# Remodelling a Three-Helix Minibinder Against a Knr4/Smi1-like Domain

The target was a Knr4/Smi1-like domain-containing protein, and the binder was a minibinder of 66 residues.

Target sequence: MESAALEPIRALLNQAYQTVMGKSCTRESEQAIVDFEKKHNVILPESYRDLLLYYGACHFGDPALYSVQELDWAYPAFLEAYHEYKKEYDLPEDLNPFPIGGFGEGSIAVLERNSGKVLMLIHDYAGDYPFQEVAPHFNGLMEMLAGSAIWVQEQMK

Starting binder sequence: MVEEAREEVMEIFNIDDPVDRVLFEMMIKQLMDALEFNGGKITPEKREKIIEKGLKYFKKILKKRR

Structure prediction before any mutation:
């Protein structure tokens, strides 16, 4: 693995991707990522791109991360929804979210490019600001997901 | 009926934050799915112990995410 972004959690990811759920994951090819980026005129956030390239979009629980194939429909759907949220809420002008996965109840996990935080876009949020922090950065999200997957598998022994 | 049971667990474990509530529910679902997949290999007594441990573990994870 040649990812500076993921290096701090390499050992944890290697362990999590050896679980039953992790073994079924398929790495994205660099060409598939480039094709998506060209088609949608967007660049994937580095840490998320590296996860897809070196590990794949495993479903360790929620948020279930999008594969490139899932992003092909999820990204434009998110942009449309985000446009509507901008009309309904007074969102910061420089907010720059990229959708990385979904929660089973309909909320969306995003990586916010300016802060590096992982946020939840909360479905039908009653408050003033529907983006709420899940993790301080992408690696923090993955530590939580990978840790949970490892723990759950250990209980089944 | 299922929603009422979820609310009781959330109150017992003092899960108030809206993000924590979504995450906690999803972690519980992950555990229940795994238990169902492995059901023939796990006794009812062991199943109950795993669920109890899981609720406590997931609350610990939610505290750590910050």
């Amino acid at each position: 693995m040649e990812s500076a972004a993921l290096e701090p959690i390499r050992a944890l990811l290697n362990q999590a991707y050896q679980t039953v759920m992790g073994k079924s994951c398929t790495r994205e090819s660099e060409q598939a990522i480039v094709d998506f980026e060209k088609k949608h005129n967007v660049i994937l956030p580095e840490s998320y791109r590296d996860l897809l390239l070196y590990y794949g979009a495993c479903h360790f629980g929620d948020p279930a991360l999008y594969s490139v194939q899932e992003l092909d429909w999820a990204y434009p759907a998110f942009l449309e929804a985000y446009h509507e949220y901008k009309k309904e809420y007074d969102l910061p002008e420089d907010l720059n979210p990229f959708p990385i996965g979904g929660f089973g109840e309909g909320s969306i996990a995003v990586l916010e490019r300016n802060s590096g935080k992982v946020l939840m876009l909360i479905h039908d949020y009653a408050g003033d600001y529907p983006f709420q922090e899940v993790a301080p950065h992408f690696n923090g999200l993955m530590e939580m997901l990978a840790g949970s997957a490892i723990w759950v598998q250990e209980q089944m022994k | 009926m299922v929603e009422e049971a979820r609310e009781e667990v959330m109150e017992i474990f003092n899960i108030d934050d809206p993000v924590d509530r979504v995450l906690f529910e999803m972690m519980i679902k992950q555990l229940m799915d795994a238990l169902e997949f492995n059901g023939g290999k796990i006794t009812p007594e062991k199943r109950e112990k795993i669920i109890e441990k899981g609720l406590k573990y997931f609350k610990k994870i939610l505290k750590k995410r910050r």

The structures were computer models, and the effects on binding were predicted from those modelled interfaces, not measured.

The binder's second and third helices made the modelled contacts. On the target, the site combined the helical residues Met144, Gly147, Ser148, Trp151, Val152, Gln155 and Met156 with strand residues such as Phe103, Met120 and Val134, and with a loop around Phe60. Much of this surface was hydrophobic. Helix 2 of the binder laid Val19, Val22, Leu23, Met27, Leu31 and Leu35 along it, while Gln30 reached the loop. Helix 3 contributed Lys46, Ile50, Lys53, Tyr57, Ile61 and Arg65. Each mutant below was compared with the template, meaning the best design up to that point.

## 1. Mutant L35I/Y57K

Two substitutions were made together. In the template, Leu35 on helix 2 lay against the target's Met156. Tyr57 on helix 3 hydrogen-bonded to the backbone of Gly147 and rested on Trp151.

By the model's reckoning, the L35I/Y57K variant was a weaker binder than the template, which was therefore kept. Ile35 had almost lost touch with Met156, and Lys57 held Trp151 but not the Gly147 bond. New contacts by Ile50, Phe58 and Ile61 did not make up the difference. The pair was tested as one, so the cost could not be assigned to either substitution.

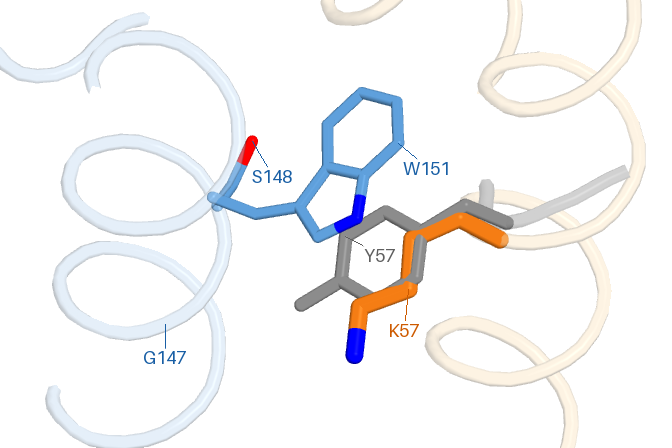
Close-up of Y57K, with the old side chain in gray, the new one in orange, and target residues Gly147, Ser148 and Trp151 in blue. Each close-up shows one of several predicted models, with close polar atoms joined by dashes; the text follows the consensus of the predictions, so the two can differ.

## 2. Mutant Q30N

Gln30, on helix 2, used its side chain to hydrogen-bond both to the backbone of the target's Phe60 and to Ser148. The substitution Q30N kept the amide group but shortened the side chain.

Predicted status of Q30N: affinity diminished versus the template, which stayed in place. Asn30 still bonded to the Phe60 backbone, but the bond to Ser148 was gone, and the neighbouring Leu23 no longer met Phe103. The shorter side chain probably could not span both partners.

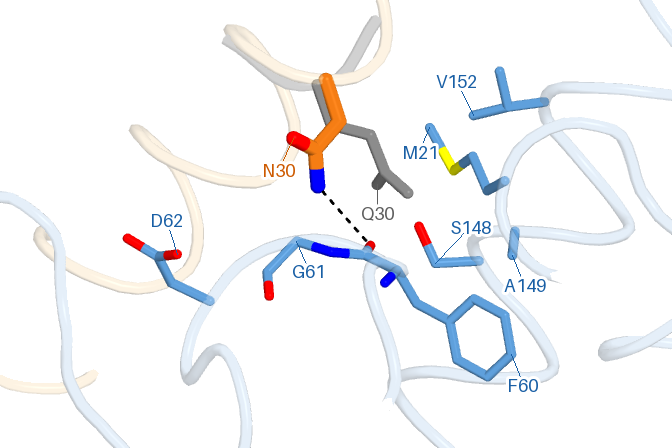
Close-up of Q30N near target residues Phe60, Gly61, Asp62 and Ser148.

## 3. Mutant I61F

Ile61, toward the end of helix 3, made a hydrophobic contact with the target's Met144. I61F replaced it with a larger, aromatic side chain.

In the computed record, substitution set I61F, standing against the template, underperformed it by a wide margin. The template was retained. The model gave no dependable placement for the mutant, so its contacts could not be read. Phe is bulkier than Ile, and crowding beside Met144 is a plausible cause.

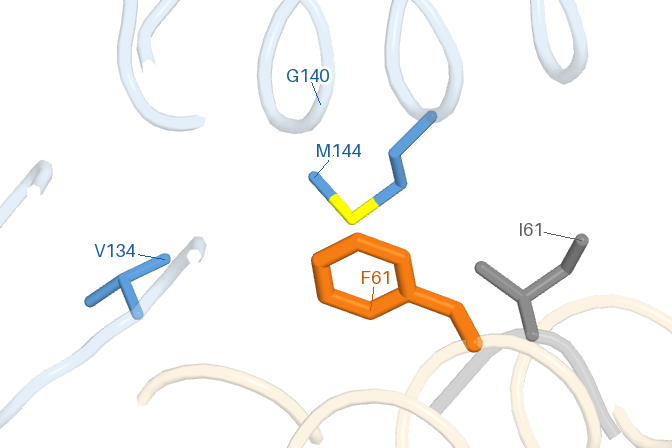
Close-up of I61F near target residues Val134, Gly140 and Met144.

## 4. Mutant Y57I

This mutant returned to Tyr57, the helix 3 residue that bonded to the Gly147 backbone and rested on Trp151. Y57I put a branched hydrophobic side chain there, with no polar group.

By the model's reckoning, the Y57I variant was a much weaker binder than the template, and it was not carried forward. Its modelled position was too uncertain to yield contacts. Ile is shorter than Tyr, and also shorter than the Lys tried earlier, so it may have covered Trp151 poorly.

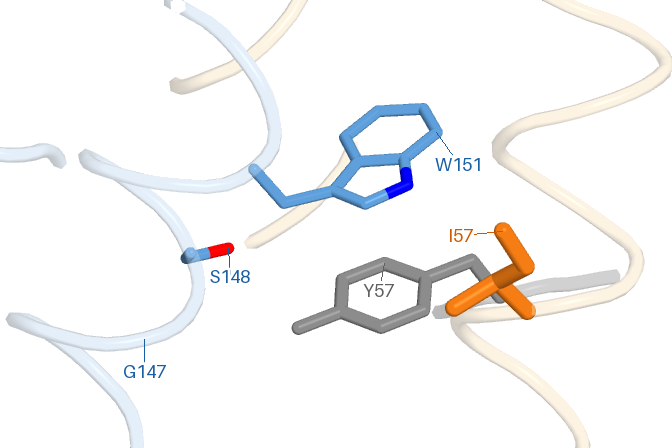
Close-up of Y57I near target residues Gly147, Ser148 and Trp151.

## 5. Mutant M27K/G54W

Met27 on helix 2 sat against the target's Met144, and Gly54 on helix 3 just grazed Trp151. M27K introduced a positive charge at the first position, and G54W a large aromatic ring at the second.

Predicted status of M27K/G54W: affinity greatly diminished versus the template, which was kept. No trustworthy interface was modelled. A charge facing Met144 and a bulky ring in place of Gly could each be harmful, but the paired test did not separate them.

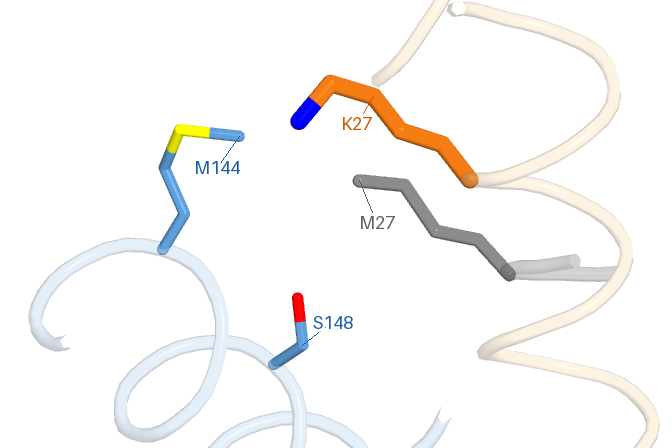
Close-up of M27K near target residues Met144 and Ser148.

## 6. Mutant L31P

Leu31, in the middle of helix 2, contacted the target's Val152. L31P substituted a residue that is also nonpolar but has a ring closed onto its own backbone.

In the computed record, substitution set L31P, standing against the template, fell far short of it, and the template was unchanged. The model could not settle the mutant on the target with any certainty. Pro disfavours the interior of a helix, so the likely damage was to helix 2 itself, which carried much of the interface.

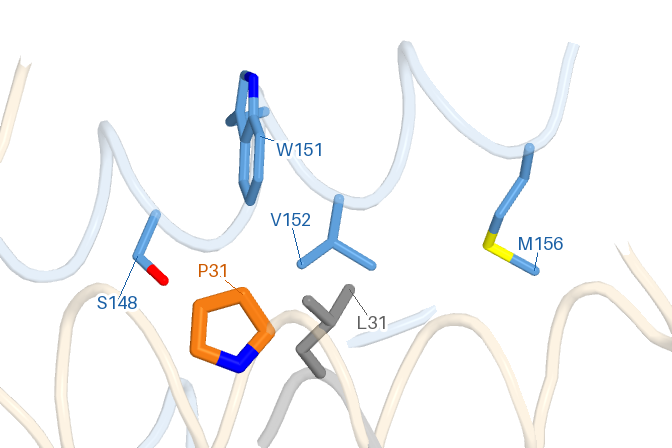
Close-up of L31P near target residues Ser148, Trp151, Val152 and Met156.

## 7. Mutant L23V/L35V

Both substitutions trimmed a Leu on helix 2. Leu23 touched the target's Phe103 and Met144, and Leu35 touched Met156.

By the model's reckoning, the L23V/L35V variant was a far weaker binder than the template, so neither substitution was kept. The predicted pose was unreliable, and no contacts could be assigned. Val is smaller than Leu, and the loss of hydrophobic reach at two places probably mattered, although the share owed to each is unknown.

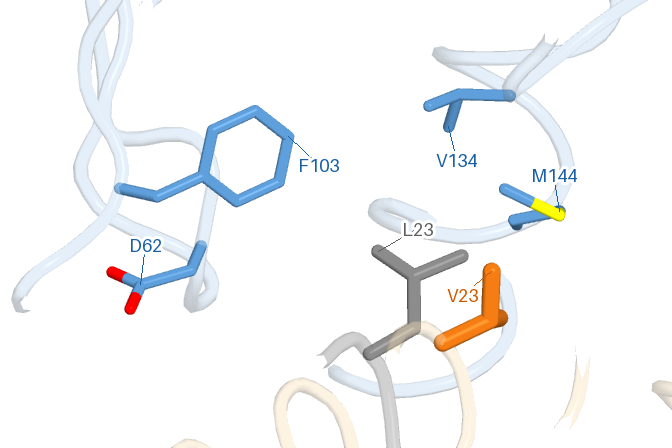
Close-up of L23V near target residues Asp62, Phe103, Val134 and Met144.

## 8. Mutant V22L

Val22 on helix 2 met three target residues: Phe103, Glu105 and Met120. V22L enlarged the side chain and moved its branch point farther from the backbone.

Predicted status of V22L: affinity diminished versus the template, which remained the reference. Leu22 kept Glu105 and Met120 but lost Phe103, and nearby Val19 lost its contact with Met120. Because Leu is no less hydrophobic than Val, the altered shape is the likelier problem.

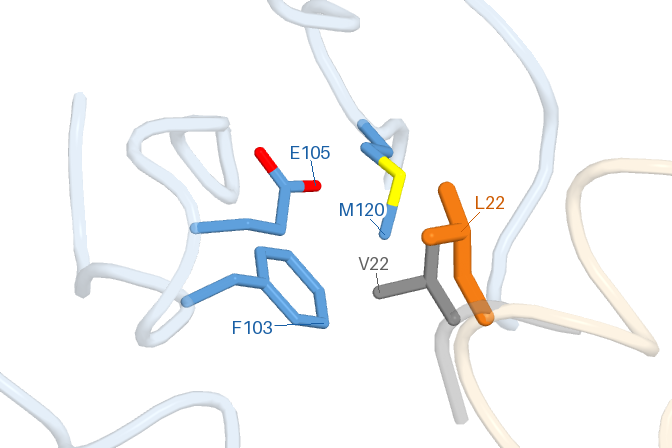
Close-up of V22L near target residues Phe103, Glu105 and Met120.

## 9. Mutant V19Y

Val19, near the start of helix 2, lay against the target's Met120, Gln132 and Val134. V19Y replaced this small side chain with a large aromatic one bearing a hydroxyl group.

In the computed record, substitution set V19Y, standing against the template, underperformed it heavily. The template was kept. No well-supported pose emerged, so the fate of the three contacts is unknown. The simplest inference is that Tyr was too large for a place that Val had filled.

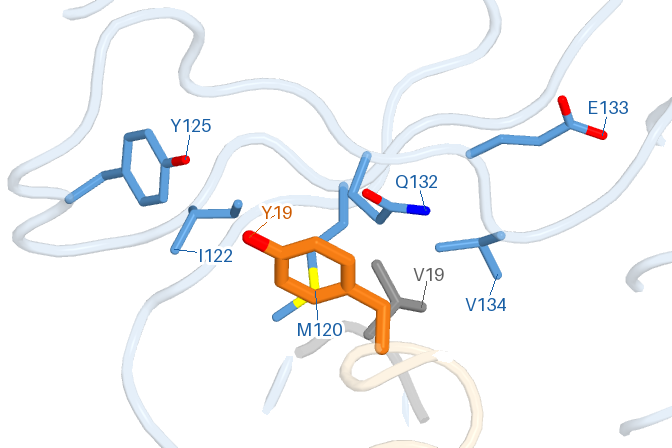
Close-up of V19Y near target residues Met120, Gln132, Glu133 and Val134.

## 10. Mutant Y57F

Y57F removed only the hydroxyl group from Tyr57, the residue that bonded to the Gly147 backbone and rested on Trp151. The aromatic ring remained.

By the model's reckoning, the Y57F variant was about as good a binder as the template. It offered no clear gain and was not carried forward. Phe57 touched Gly147 and Trp151 without the hydrogen bond. Ile61 gained Ser148, while Met27 lost Met144. The hydroxyl's bond therefore seemed to contribute little, perhaps because the ring still covered Trp151.

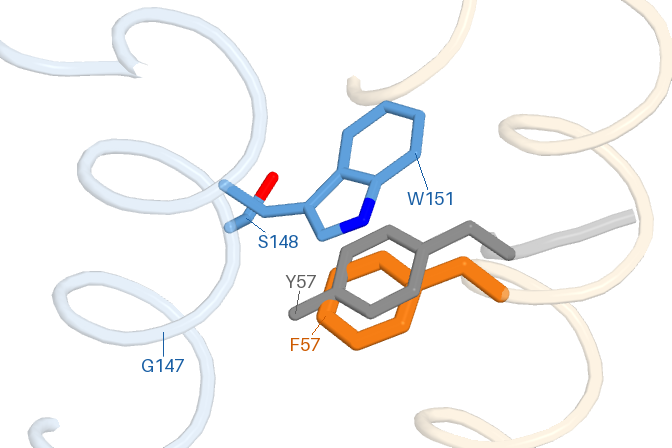
Close-up of Y57F near target residues Gly147, Ser148 and Trp151.

## 11. Mutant M32E/K46R

Met32 on helix 2 had no lasting contact with the target. Lys46 on helix 3 used its side chain to hydrogen-bond to the backbone of Lys157. M32E added a negative charge, whereas K46R preserved a positive one.

Predicted status of M32E/K46R: affinity severely diminished versus the template, which was retained. The modelled complex was too uncertain to interpret. Nothing in the contacts explained so large a drop, and the two substitutions could not be told apart.

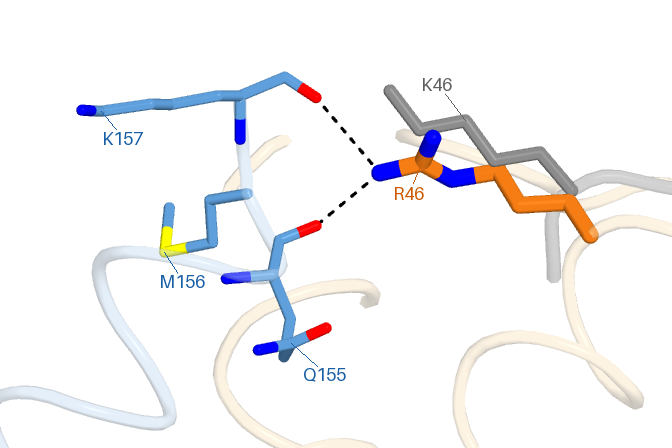
Close-up of K46R near target residues Gln155, Met156 and Lys157.

## 12. Mutant N38G/Y57I

Asn38, late in helix 2, rested on the target's Met156, and N38G removed its side chain. Y57I was made alongside it, replacing the Tyr that contacted Gly147 and Trp151.

In the computed record, substitution set N38G/Y57I, standing against the template, was much the poorer, and the template did not change. Again no firm pose was obtained. Y57I alone had already produced a large predicted loss, which may suffice to explain this one. The effect of N38G remained hidden.

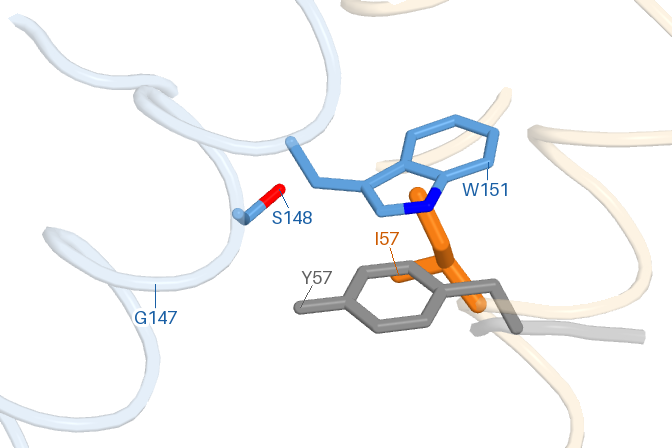
Close-up of Y57I, with the variant laid onto the earlier design's pose, near target residues Gly147, Ser148 and Trp151.

## 13. Mutant K46D

This mutant altered Lys46 alone. Its side chain hydrogen-bonded to the backbone of the target's Lys157, and K46D exchanged it for a shorter side chain of opposite charge.

By the model's reckoning, the K46D variant was a far weaker binder than the template, which was kept. The model did not place it dependably. Asp is both shorter than Lys and negatively charged, so it was probably unable to replace the original bond.

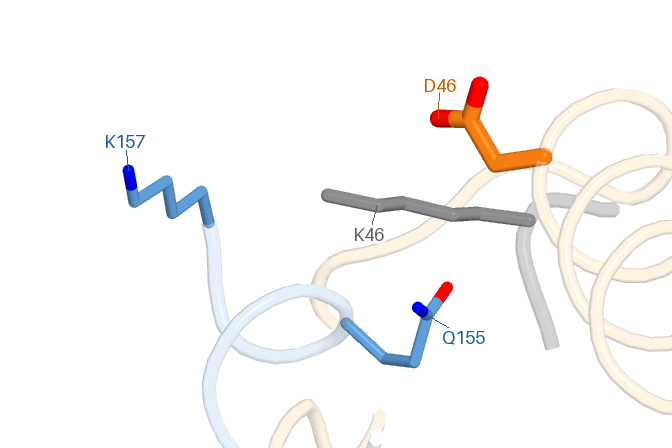
Close-up of K46D near target residues Gln155 and Lys157.

## 14. Mutant R6K/Y57K

Arg6 on helix 1 had no lasting contact with the target, and R6K preserved its charge. Y57K again replaced the Tyr that bonded to Gly147 and rested on Trp151.

Predicted status of R6K/Y57K: affinity roughly retained from the template, which was left as it was. Lys6 remained clear of the target. Lys57 kept Trp151, which Leu31 and Phe58 now touched as well. Ile61 gained Ser148, and Met27 lost Met144. These added contacts may have offset the missing Gly147 bond. The result also hinted that L35I had contributed to the earlier loss with Y57K, though the differing partners leave this unproven.

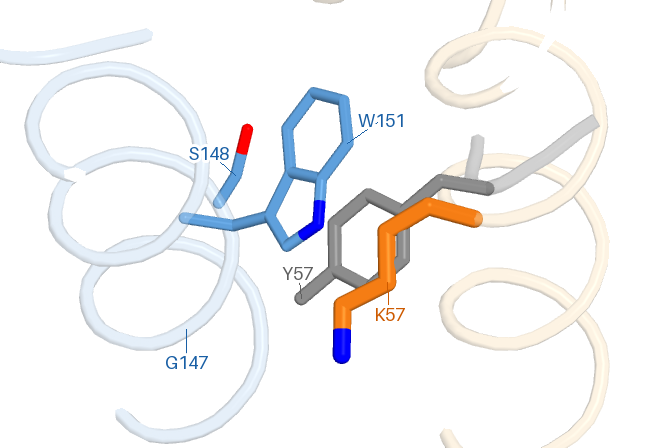
Close-up of Y57K near target residues Gly147, Ser148 and Trp151.

## 15. Mutant Q30R/K59A

Gln30 bonded to the Phe60 backbone and to Ser148 of the target. Q30R made this side chain longer and positively charged. Lys59 on helix 3 had no lasting target contact, and K59A cut it back to a small, uncharged one.

In the computed record, substitution set Q30R/K59A, standing against the template, outperformed it. Both substitutions were carried forward, forming a new template. Arg30 kept its bond to the Phe60 backbone and also lay against Phe60, although the Ser148 bond was gone. Tyr57 gained a contact with Ser148. The longer Arg probably helped at the loop, but K59A was never tested alone and may share the credit.

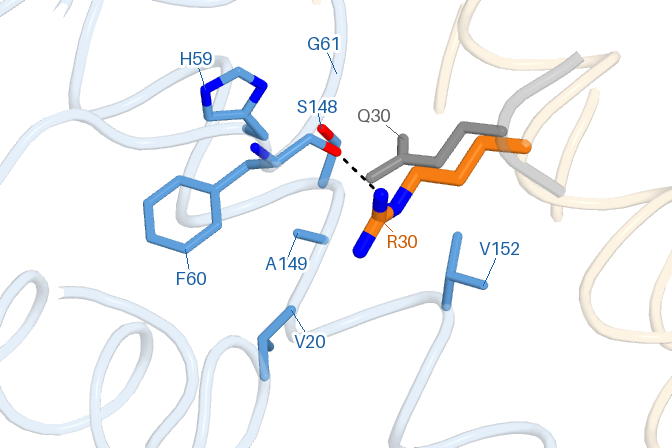
Close-up of Q30R near target residues His59, Phe60, Gly61 and Ser148.

## 16. Mutant I61F

I61F was tried again, now on the template carrying Arg30 and Ala59. Ile61 still contacted the target's Met144.

By the model's reckoning, the I61F variant was a much weaker binder than the template, and it was set aside. This time the contacts could be read: Phe61 only skimmed Met144, and Tyr57 lost Ser148. As before, the larger side chain seemed to fit poorly.

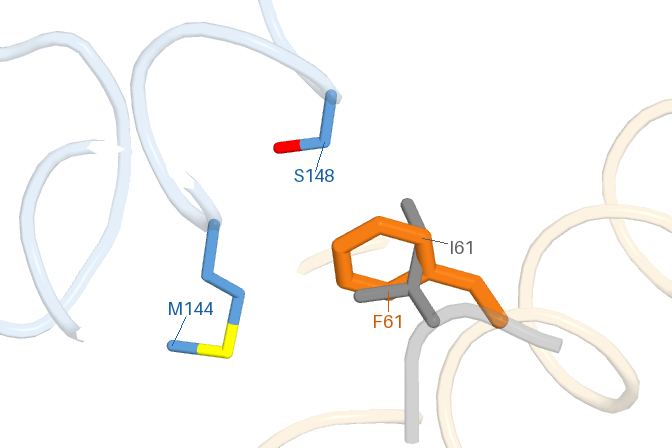
Close-up of I61F near target residues Met144 and Ser148.

## 17. Mutant V22I

Val22 contacted the target's Phe103, Glu105 and Met120. V22I added one carbon but, unlike Leu, kept the branch next to the backbone.

Predicted status of V22I: affinity about the same as the template's, so the template stood. Ile22 held Glu105 and Met120 without Phe103. V22L had shown the same loss at this residue and had fared worse, so that contact alone did not decide the matter. The position of the branch may be what counted.

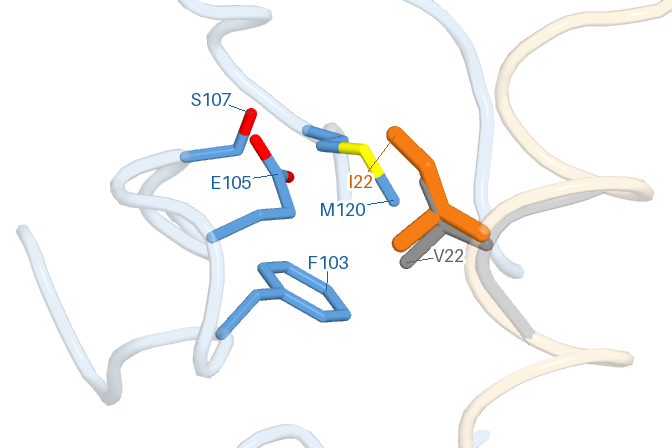
Close-up of V22I near target residues Phe103, Glu105, Ser107 and Met120.

## 18. Mutant F13Y

Phe13 on helix 1 made no lasting contact with the target. F13Y added a hydroxyl group to its ring.

In the computed record, substitution set F13Y, standing against the template, outperformed it, and the substitution was carried forward. Tyr13 also stayed away from the target, and Pro18 lost a contact with Ile122. The contacts do not explain the predicted gain.

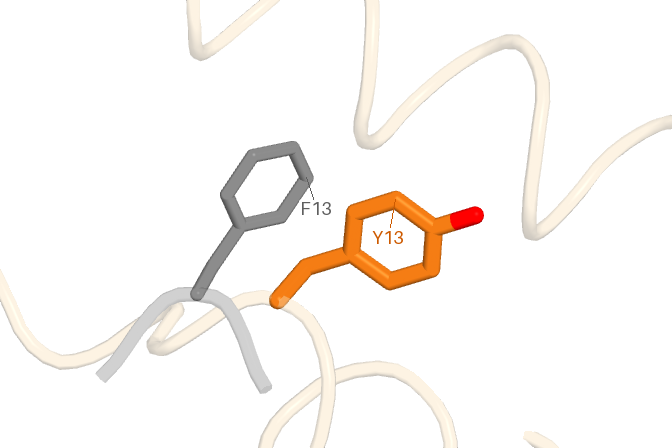
Close-up of F13Y, where no target residue is close enough to be drawn.

## The Final Design

The best design overall combined Q30R, K59A and F13Y, and it was predicted to bind far better than the starting design. In its model, Arg30 hydrogen-bonded to the backbone of the target's His59 and Gly61 and lay against Phe60 and Gly61. Tyr57 rested on Ser148 and Trp151, without its original bond to Gly147.

Final binder sequence: MVEEAREEVMEIYNIDDPVDRVLFEMMIKRLMDALEFNGGKITPEKREKIIEKGLKYFAKILKKRR

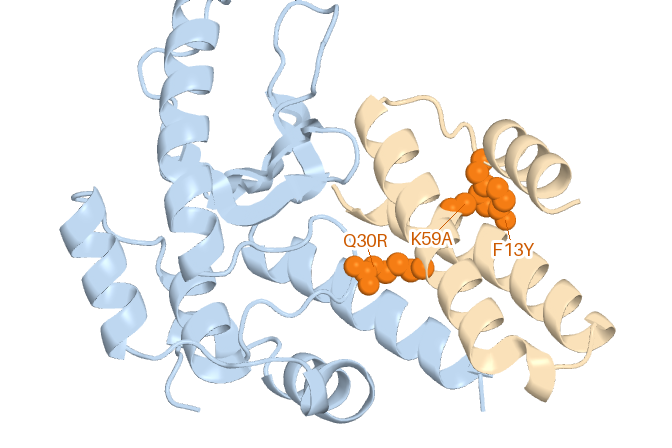
The whole final complex, with the target in pale blue, the binder in pale orange, and the side chains that differ from the start as orange spheres.

## What This Target Wants from a Binder

The predictions favored a hydrophobic helix 2 whose side chains match the surface in size and shape. At position 19, Val suited the patch formed by Met120, Gln132 and Val134, whereas Tyr did not. Position 22 accepted Val or Ile but not Leu. Leu at 23 and 35 and Met at 27 served well against Phe103, Met144 and Met156. The alternatives there were tried only in combinations, so the case for each is suggestive. Pro should be kept out of position 31.

Position 30 needs a polar side chain long enough to work the Phe60 loop. Asn was too short, and Arg looked best, with the reservation that it arrived together with K59A.

On helix 3, position 57 should cover Trp151. Tyr and Phe did so about equally well, and Lys was tolerated in one pairing, but Ile was predicted to be costly. Ile at 61 suited Met144, and Phe failed there in both templates. Lys at 46 should be kept for the backbone of Lys157: Asp was strongly disfavored, and Arg was tested only beside M32E.

Finally, F13Y showed that a residue away from the interface can shift the prediction for reasons the contacts do not reveal.